# Fitting a minibinder to a Tsuneonella carrier domain

The binder covers a mixed surface on a carrier domain-containing protein from Tsuneonella: a glycine-rich loop, an acidic helix, a neighbouring hydrophobic patch and the end of the chain.

Target sequence: MLESVGLGGDGDEAIAIENAFARFGVDVPIEDAPKWVTVGDVWSSLCRIVPRAPDQPDAFLRFCTALACESSVDPRLVDQDSRLLV

Starting binder, 67 residues: SRRAERVRPPEKVILKNGEIVYAWINRVIDEDTGEERFVVTFLPRGRSMRVEFDSEEEALAYIRSLQ

Predicted starting complex, target first:
Amino acid sequence: MLESVGLGGDGDEAIAIENAFARFGVDVPIEDAPKWVTVGDVWSSLCRIVPRAPDQPDAFLRFCTALACESSVDPRLVDQDSRLLV
Amino acid sequence: SRRAERVRPPEKVILKNGEIVYAWINRVIDEDTGEERFVVTFLPRGRSMRVEFDSEEEALAYIRSLQ
């Protein structure tokens, strides 16, 4: 499992986060931003606003795919403990 | 290679027009050259330009100027 999604910190975090929430059809809960260090932190925010997200097929993988789009890491290697920043 | 770290946590910023964003600062270091820059990021991503500074102080001043 990857220690990081590999985001470079030059604006790509915001893109990645917006991609991930848009994948599930919801707006970014920006007030949660201070909590977001790991993939699991962002995932928890998604599950709060979309409670049925974990029930969707391959939901976590689809979430990680959207987060990793900018960094091109293999999303199957991402887990909740992976950091957002490289 | 590159390192990045969040040097200031996201903070709520009320813009002059009353809109609310969360803004934060990352320190980005090129490990090959030792070059360091401070990048301001926003959510929502309404400001599409990359906003970078040579120092944390300048990055903070920029954020404050938006209010």

All structures and binding changes here are computer predictions, not laboratory measurements. Each mutant is made from the best design so far, called the parent, and compared with it. Mutations are always in the binder.

## 1. What does R6F/Y22F do?

Result: Computed binding goes down sharply. On strand 1, Arg6 forms a salt bridge with target Glu13, whereas Phe6 rests against target Leu85. On strand 3, Phe22 keeps the tyrosine's contacts with target Ile30, Glu31, Ala33 and Pro34 but lacks its hydroxyl. Either mutation could be responsible, and neither is kept.

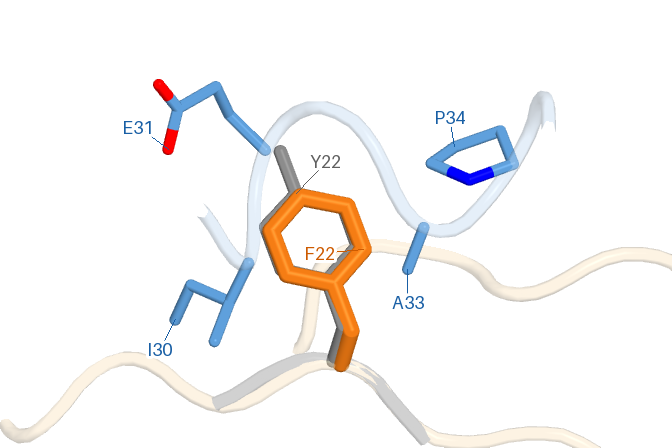
Y22F beside target Ile30, Glu31, Ala33 and Pro34, with the old side chain gray, the new one orange and target residues blue. Here and below, any dashes link polar atoms that lie close in one sampled model; some don't hold up in repeat predictions, and the text doesn't count them.

## 2. How does T41V fare?

Result: The mutant ranks higher and becomes the parent. Thr41, on strand 4, only grazes the target, while the similarly sized valine settles against target Gly11 and Glu13. A methyl may suit this spot better than a hydroxyl. Elsewhere, binder Ala4 gains a backbone hydrogen bond with target Val86, and binder Arg6 loses its salt bridge.

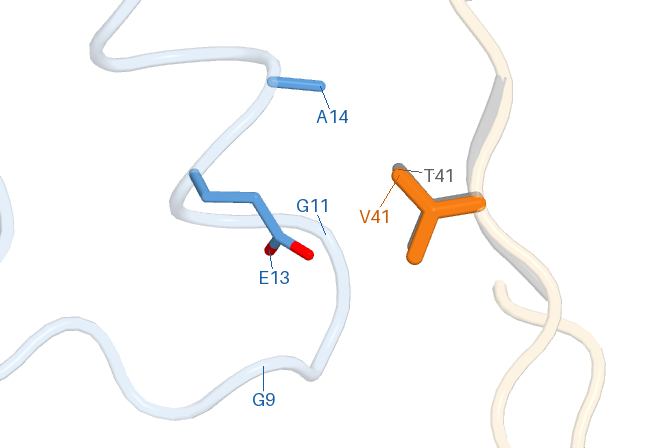
T41V with target Gly9, Gly11, Glu13 and Ala14.

## 3. What follows from R2A/Y22K?

Result: It scores below the parent and is dropped. Ala2, on strand 1, gives up arginine's hydrogen bond to target Gly8 and salt bridge with target Asp10. Lys22 pairs with target Glu31 but loses the ring's contacts with Ala33 and Pro34. The new charge pair apparently cannot offset the combined losses.

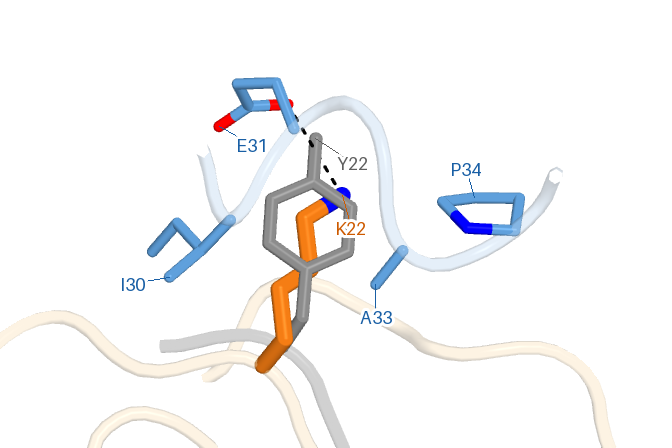
Y22K with target Ile30, Glu31, Ala33 and Pro34.

## 4. What happens with R6N/L43R?

Result: The mutant ranks far lower, so the parent stays. In the parent, Arg6 hydrogen-bonds to the backbone of target Trp36, and Leu43, on strand 4, lies against target Ala14, Glu18, Ile30 and Trp36. A charge in that largely nonpolar patch is plausibly costly, but the mutant cannot be placed reliably on the target, and neither mutation is isolated.

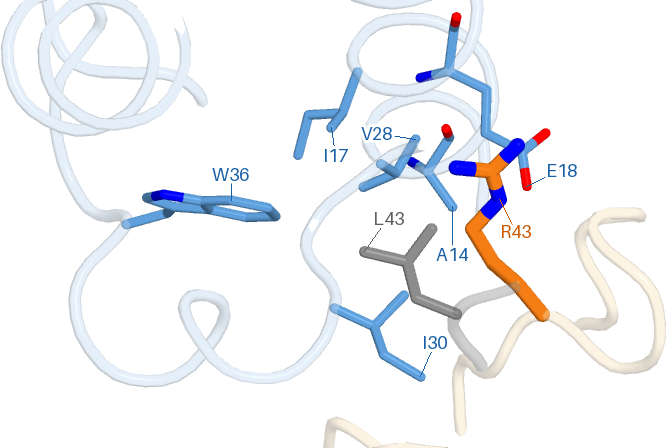
L43R, overlaid on the parent's pose, with target Ala14, Glu18, Ile30 and Trp36.

## 5. How does P10A/R50A compare?

Result: Computed binding goes up, and both mutations carry forward. In a binder loop, Ala10 touches target Ala33 and Pro34 just as proline does. On strand 5, Ala50 gives up arginine's salt bridge with target Asp10. The contacts do not explain the gain, though they suggest this bridge is dispensable.

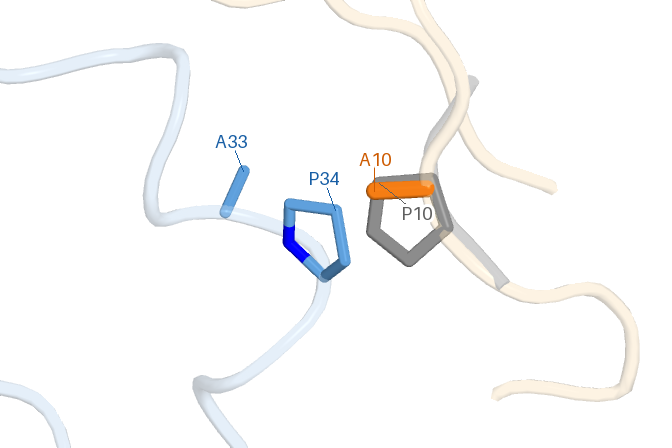
P10A with target Ala33 and Pro34.

## 6. What is the effect of V28F/A50G?

Result: The pair scores far below the parent and is discarded. Phe28, on strand 3, presses on target Gly8, Gly9 and Asp10, while binder Arg2 loses its hold on Gly8 and Asp10. Gly50 has no lasting target contact. The ring may crowd the loop, or glycine may loosen strand 5.

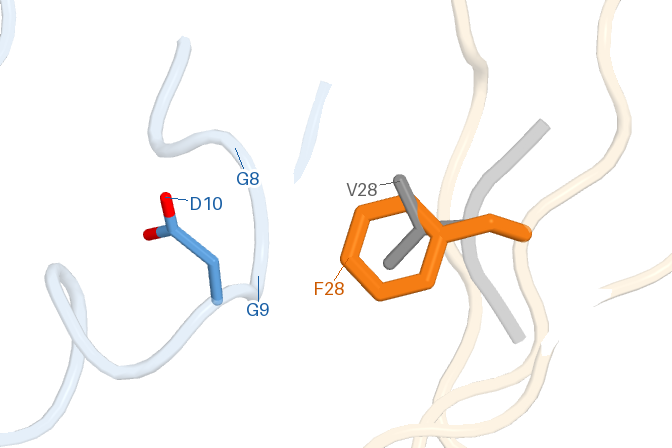
V28F with target Gly8, Gly9 and Asp10.

## 7. Where does R6K/F42M rank?

Result: It ranks about level with the parent, which stays. Lys6 hydrogen-bonds to the target backbone at Trp36 instead of Ala33, exchanging like for like. Binder position 42, on strand 4, only brushes target Ala14 with either side chain.

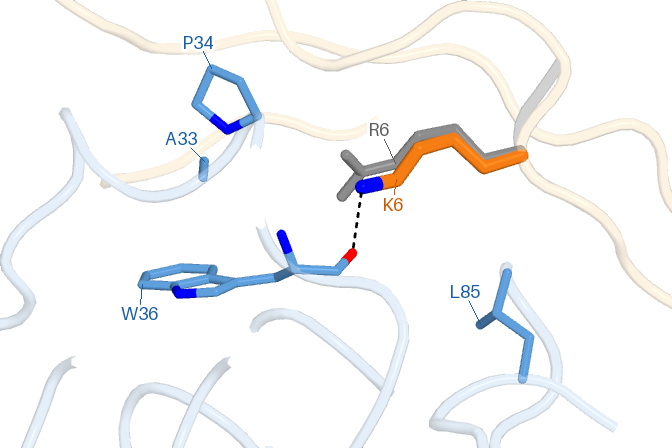
R6K with target Ala33, Pro34, Trp36 and Leu85.

## 8. What does R3S/A50K do?

Result: Computed binding hardly moves, and neither mutation is kept. Binder position 3, on strand 1, skims target Val86 before and after. Lys50 restores a salt bridge with target Asp10 to no evident benefit, perhaps because water competes for both charges.

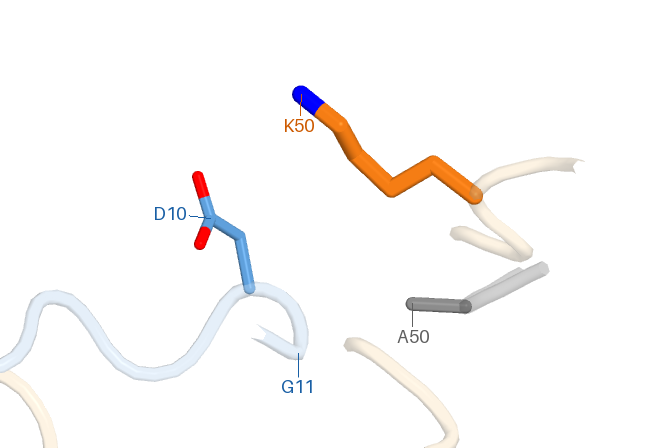
A50K with target Asp10 and Gly11.

## 9. How does N26W fare?

Result: Computed binding goes down steeply, so Asn26 stays. This strand 3 asparagine hydrogen-bonds to both target Glu13 and the backbone of target Gly9. Tryptophan keeps the Glu13 bond and reaches target Leu85, but loses the Gly9 bond. The backbone bond between binder Ala4 and target Val86 also disappears, suggesting that the bulky ring disturbs the surrounding fit.

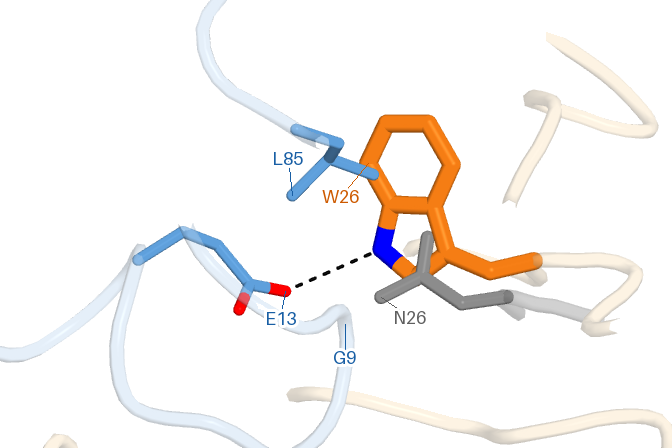
N26W with target Gly9, Glu13 and Leu85.

## 10. What happens with R6Q/L43F?

Result: The mutant ranks lower and is set aside. Gln6 loses arginine's hydrogen bond to the backbone of target Ala33. Phe43 keeps leucine's partners and adds target Ile17 and Val28. Touching more residues need not mean fitting better, although either mutation could cause the drop.

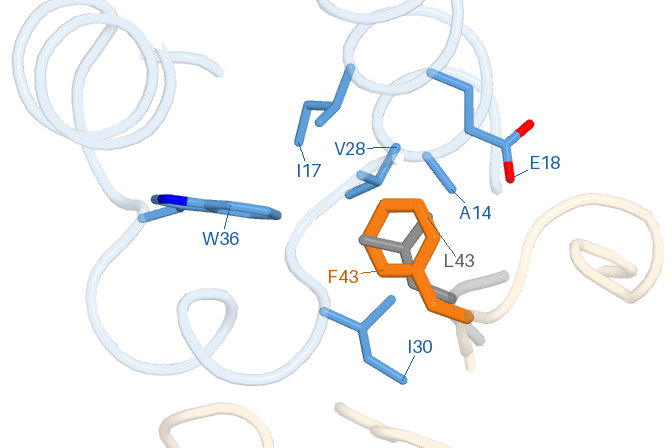
L43F with target Ala14, Ile17, Glu18, Val28, Ile30 and Trp36.

## 11. What follows from R8V/P44M?

Result: It scores above the parent and replaces it. Binder position 8, on strand 1, has no stable target contact either way, and Met44, on strand 4, touches target Ile30 less than proline does. Binder Ser48 gains a backbone hydrogen bond to target Glu18, while packing elsewhere is both gained and lost. The benefit may be indirect and cannot be assigned to either mutation.

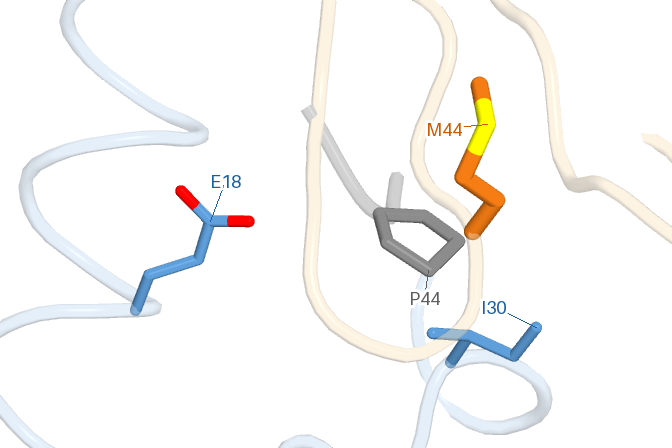
P44M with target Glu18 and Ile30.

## 12. How does L43M/E52S compare?

Result: The two designs score about alike, so the parent remains. Met43 keeps target Ile30 and trades Trp36 for Ala14, Glu18 and Val28, plausibly an even exchange of packing. On strand 5, Ser52 loses only glutamate's glancing contact with target Asp10.

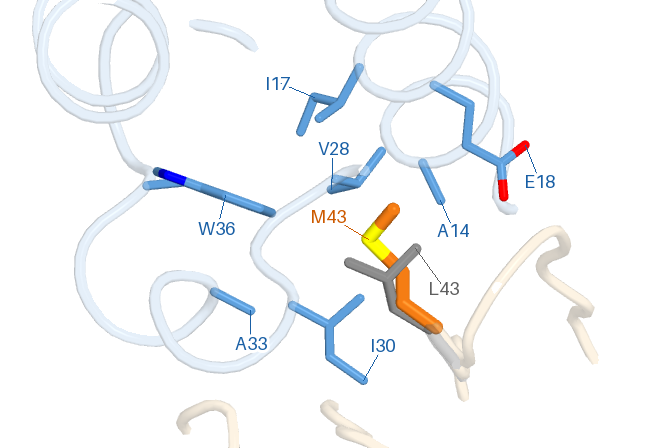
L43M with target Ala14, Glu18, Val28, Ile30 and Trp36.

## 13. Where does N26Y/V39N rank?

Result: It ranks far lower and is dropped. Tyr26 behaves like the earlier tryptophan: it bonds to target Glu13 but not Gly9, and binder Ala4 again loses its bond to target Val86. On strand 4, Asn39 swaps valine's packing against target Asp10 for a hydrogen bond to the Gly9 backbone. Bulk at position 26 is a likely cause, though V39N may contribute.

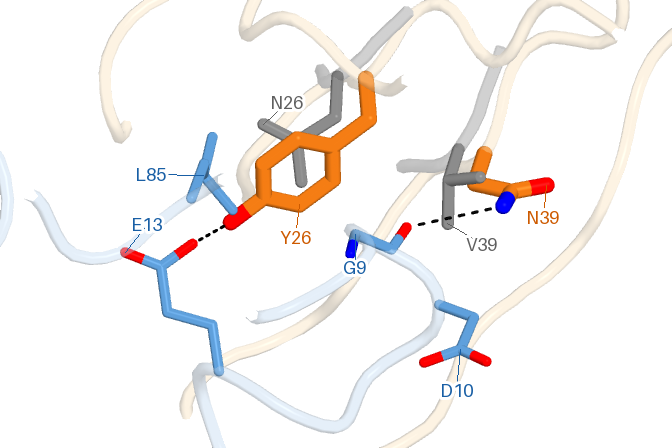
N26Y/V39N with target Gly9, Asp10, Glu13 and Leu85.

## 14. What is the effect of E5K?

Result: Computed binding is essentially unchanged, and Glu5 stays. This strand 1 position scarcely meets target Leu85 with either charge. Added positive charge seems to offer little here, even against an acidic target.

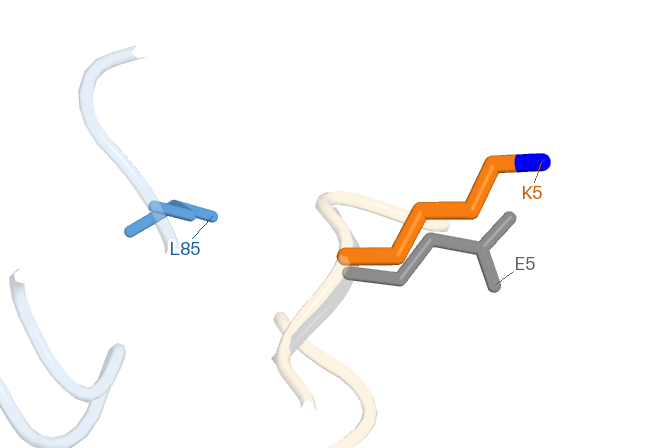
E5K with target Leu85.

## 15. What does R6Y do?

Result: The mutant roughly ties with the parent and is not adopted. Tyr6 replaces arginine's hydrogen bond to the target backbone at Ala33 with one at Trp36, and leans on target Leu85. In this parent, position 6 appears not to need a charge.

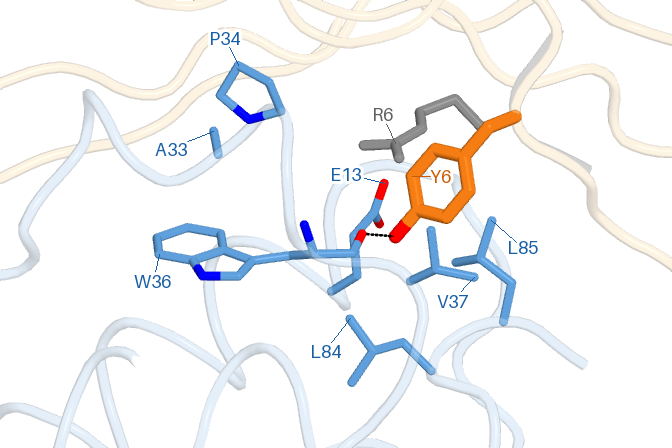
R6Y with target Glu13, Ala33, Trp36 and Leu85.

## 16. How does L43I/R47F fare?

Result: Computed binding holds about steady, leaving the parent in place. Ile43 keeps target Ile30 and exchanges Trp36 for Ala14, suggesting that the patch accepts another hydrophobic residue of leucine's size. Binder position 47, on strand 5, remains at the fringe of target Glu18.

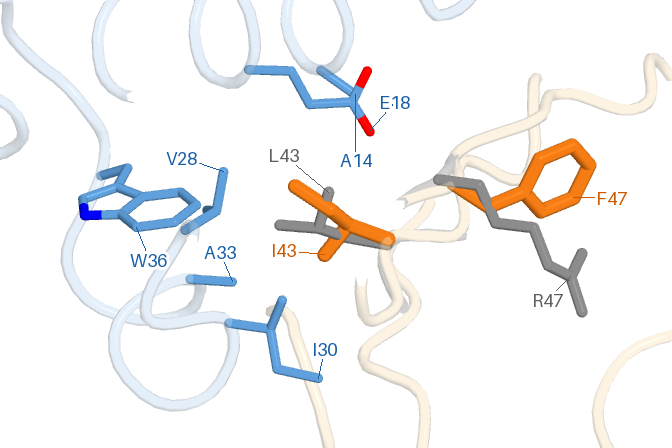
L43I/R47F with target Ala14, Glu18, Ile30 and Trp36.

## 17. What happens with E5M/R47K?

Result: It scores about the same as the parent and is not kept. Like the residues they replace, Met5 only grazes target Leu85 and Lys47 only grazes target Glu18, so there is probably little to gain or lose.

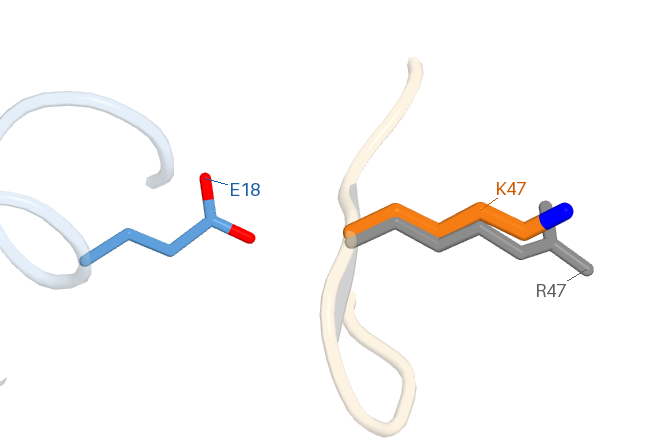
R47K with target Glu18.

## 18. How does R2K/S48V compare?

Result: The ranking is much the same, and the parent stays. Lys2 keeps arginine's contact with target Val86 but loses Gly8. On strand 5, Val48 trades serine's hydrogen bonds with target Glu18 for packing against Gly11, Ala14, Ile15 and Glu18. The gains and losses may cancel.

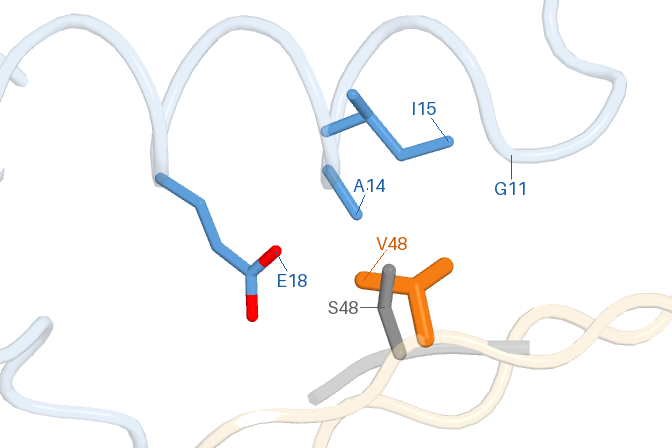
S48V with target Gly11, Ala14, Ile15 and Glu18.

## What does this target want from a binder?

The best design is mutant 11, which carries R8V/P10A/T41V/P44M/R50A. It ranks far higher than the start, and its interface is predicted with confidence.

Final sequence: SRRAERVVPAEKVILKNGEIVYAWINRVIDEDTGEERFVVVFLMRGRSMAVEFDSEEEALAYIRSLQ

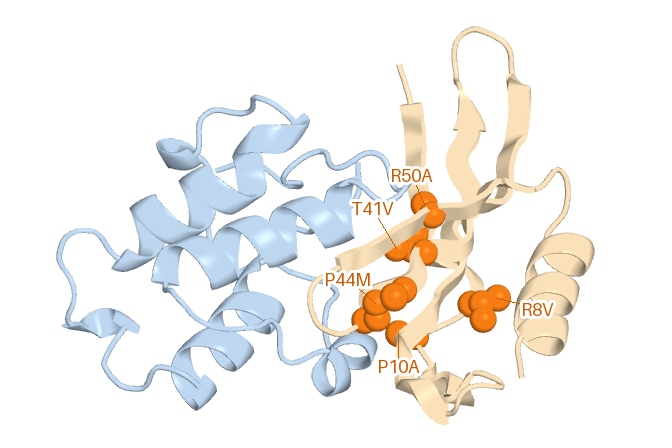
The final complex, with the target pale blue, the binder pale orange and side chains that differ from the start as orange spheres.

At the glycine-rich loop and nearby helix, the predictions favor compact residues: Asn26 to hydrogen-bond with target Gly9 and Glu13, and valines at binder positions 28, 39 and 41 to cover the loop. Binder Trp24 also bonds to Glu13. At the target's chain end, they favor keeping the backbone bond from binder Ala4 to Val86, with a long basic side chain at position 2.

Over target Ile30 and its neighbours, they favor Tyr22, a small residue at binder position 10 and a medium-sized hydrophobic one at 43, whether leucine, methionine or isoleucine. Binder position 6 accepts arginine, lysine or tyrosine, each able to hydrogen-bond to the target backbone, while position 48 appears to accept serine or valine beside target Glu18.

The predictions argue most clearly against large aromatic residues at binder position 26. Paired mutations also cast doubt on phenylalanine at 28, arginine or phenylalanine at 43, glycine at 50 and replacing Tyr22. Overall, they favor a close, uncrowded fit with intact backbone hydrogen bonds over extra salt bridges.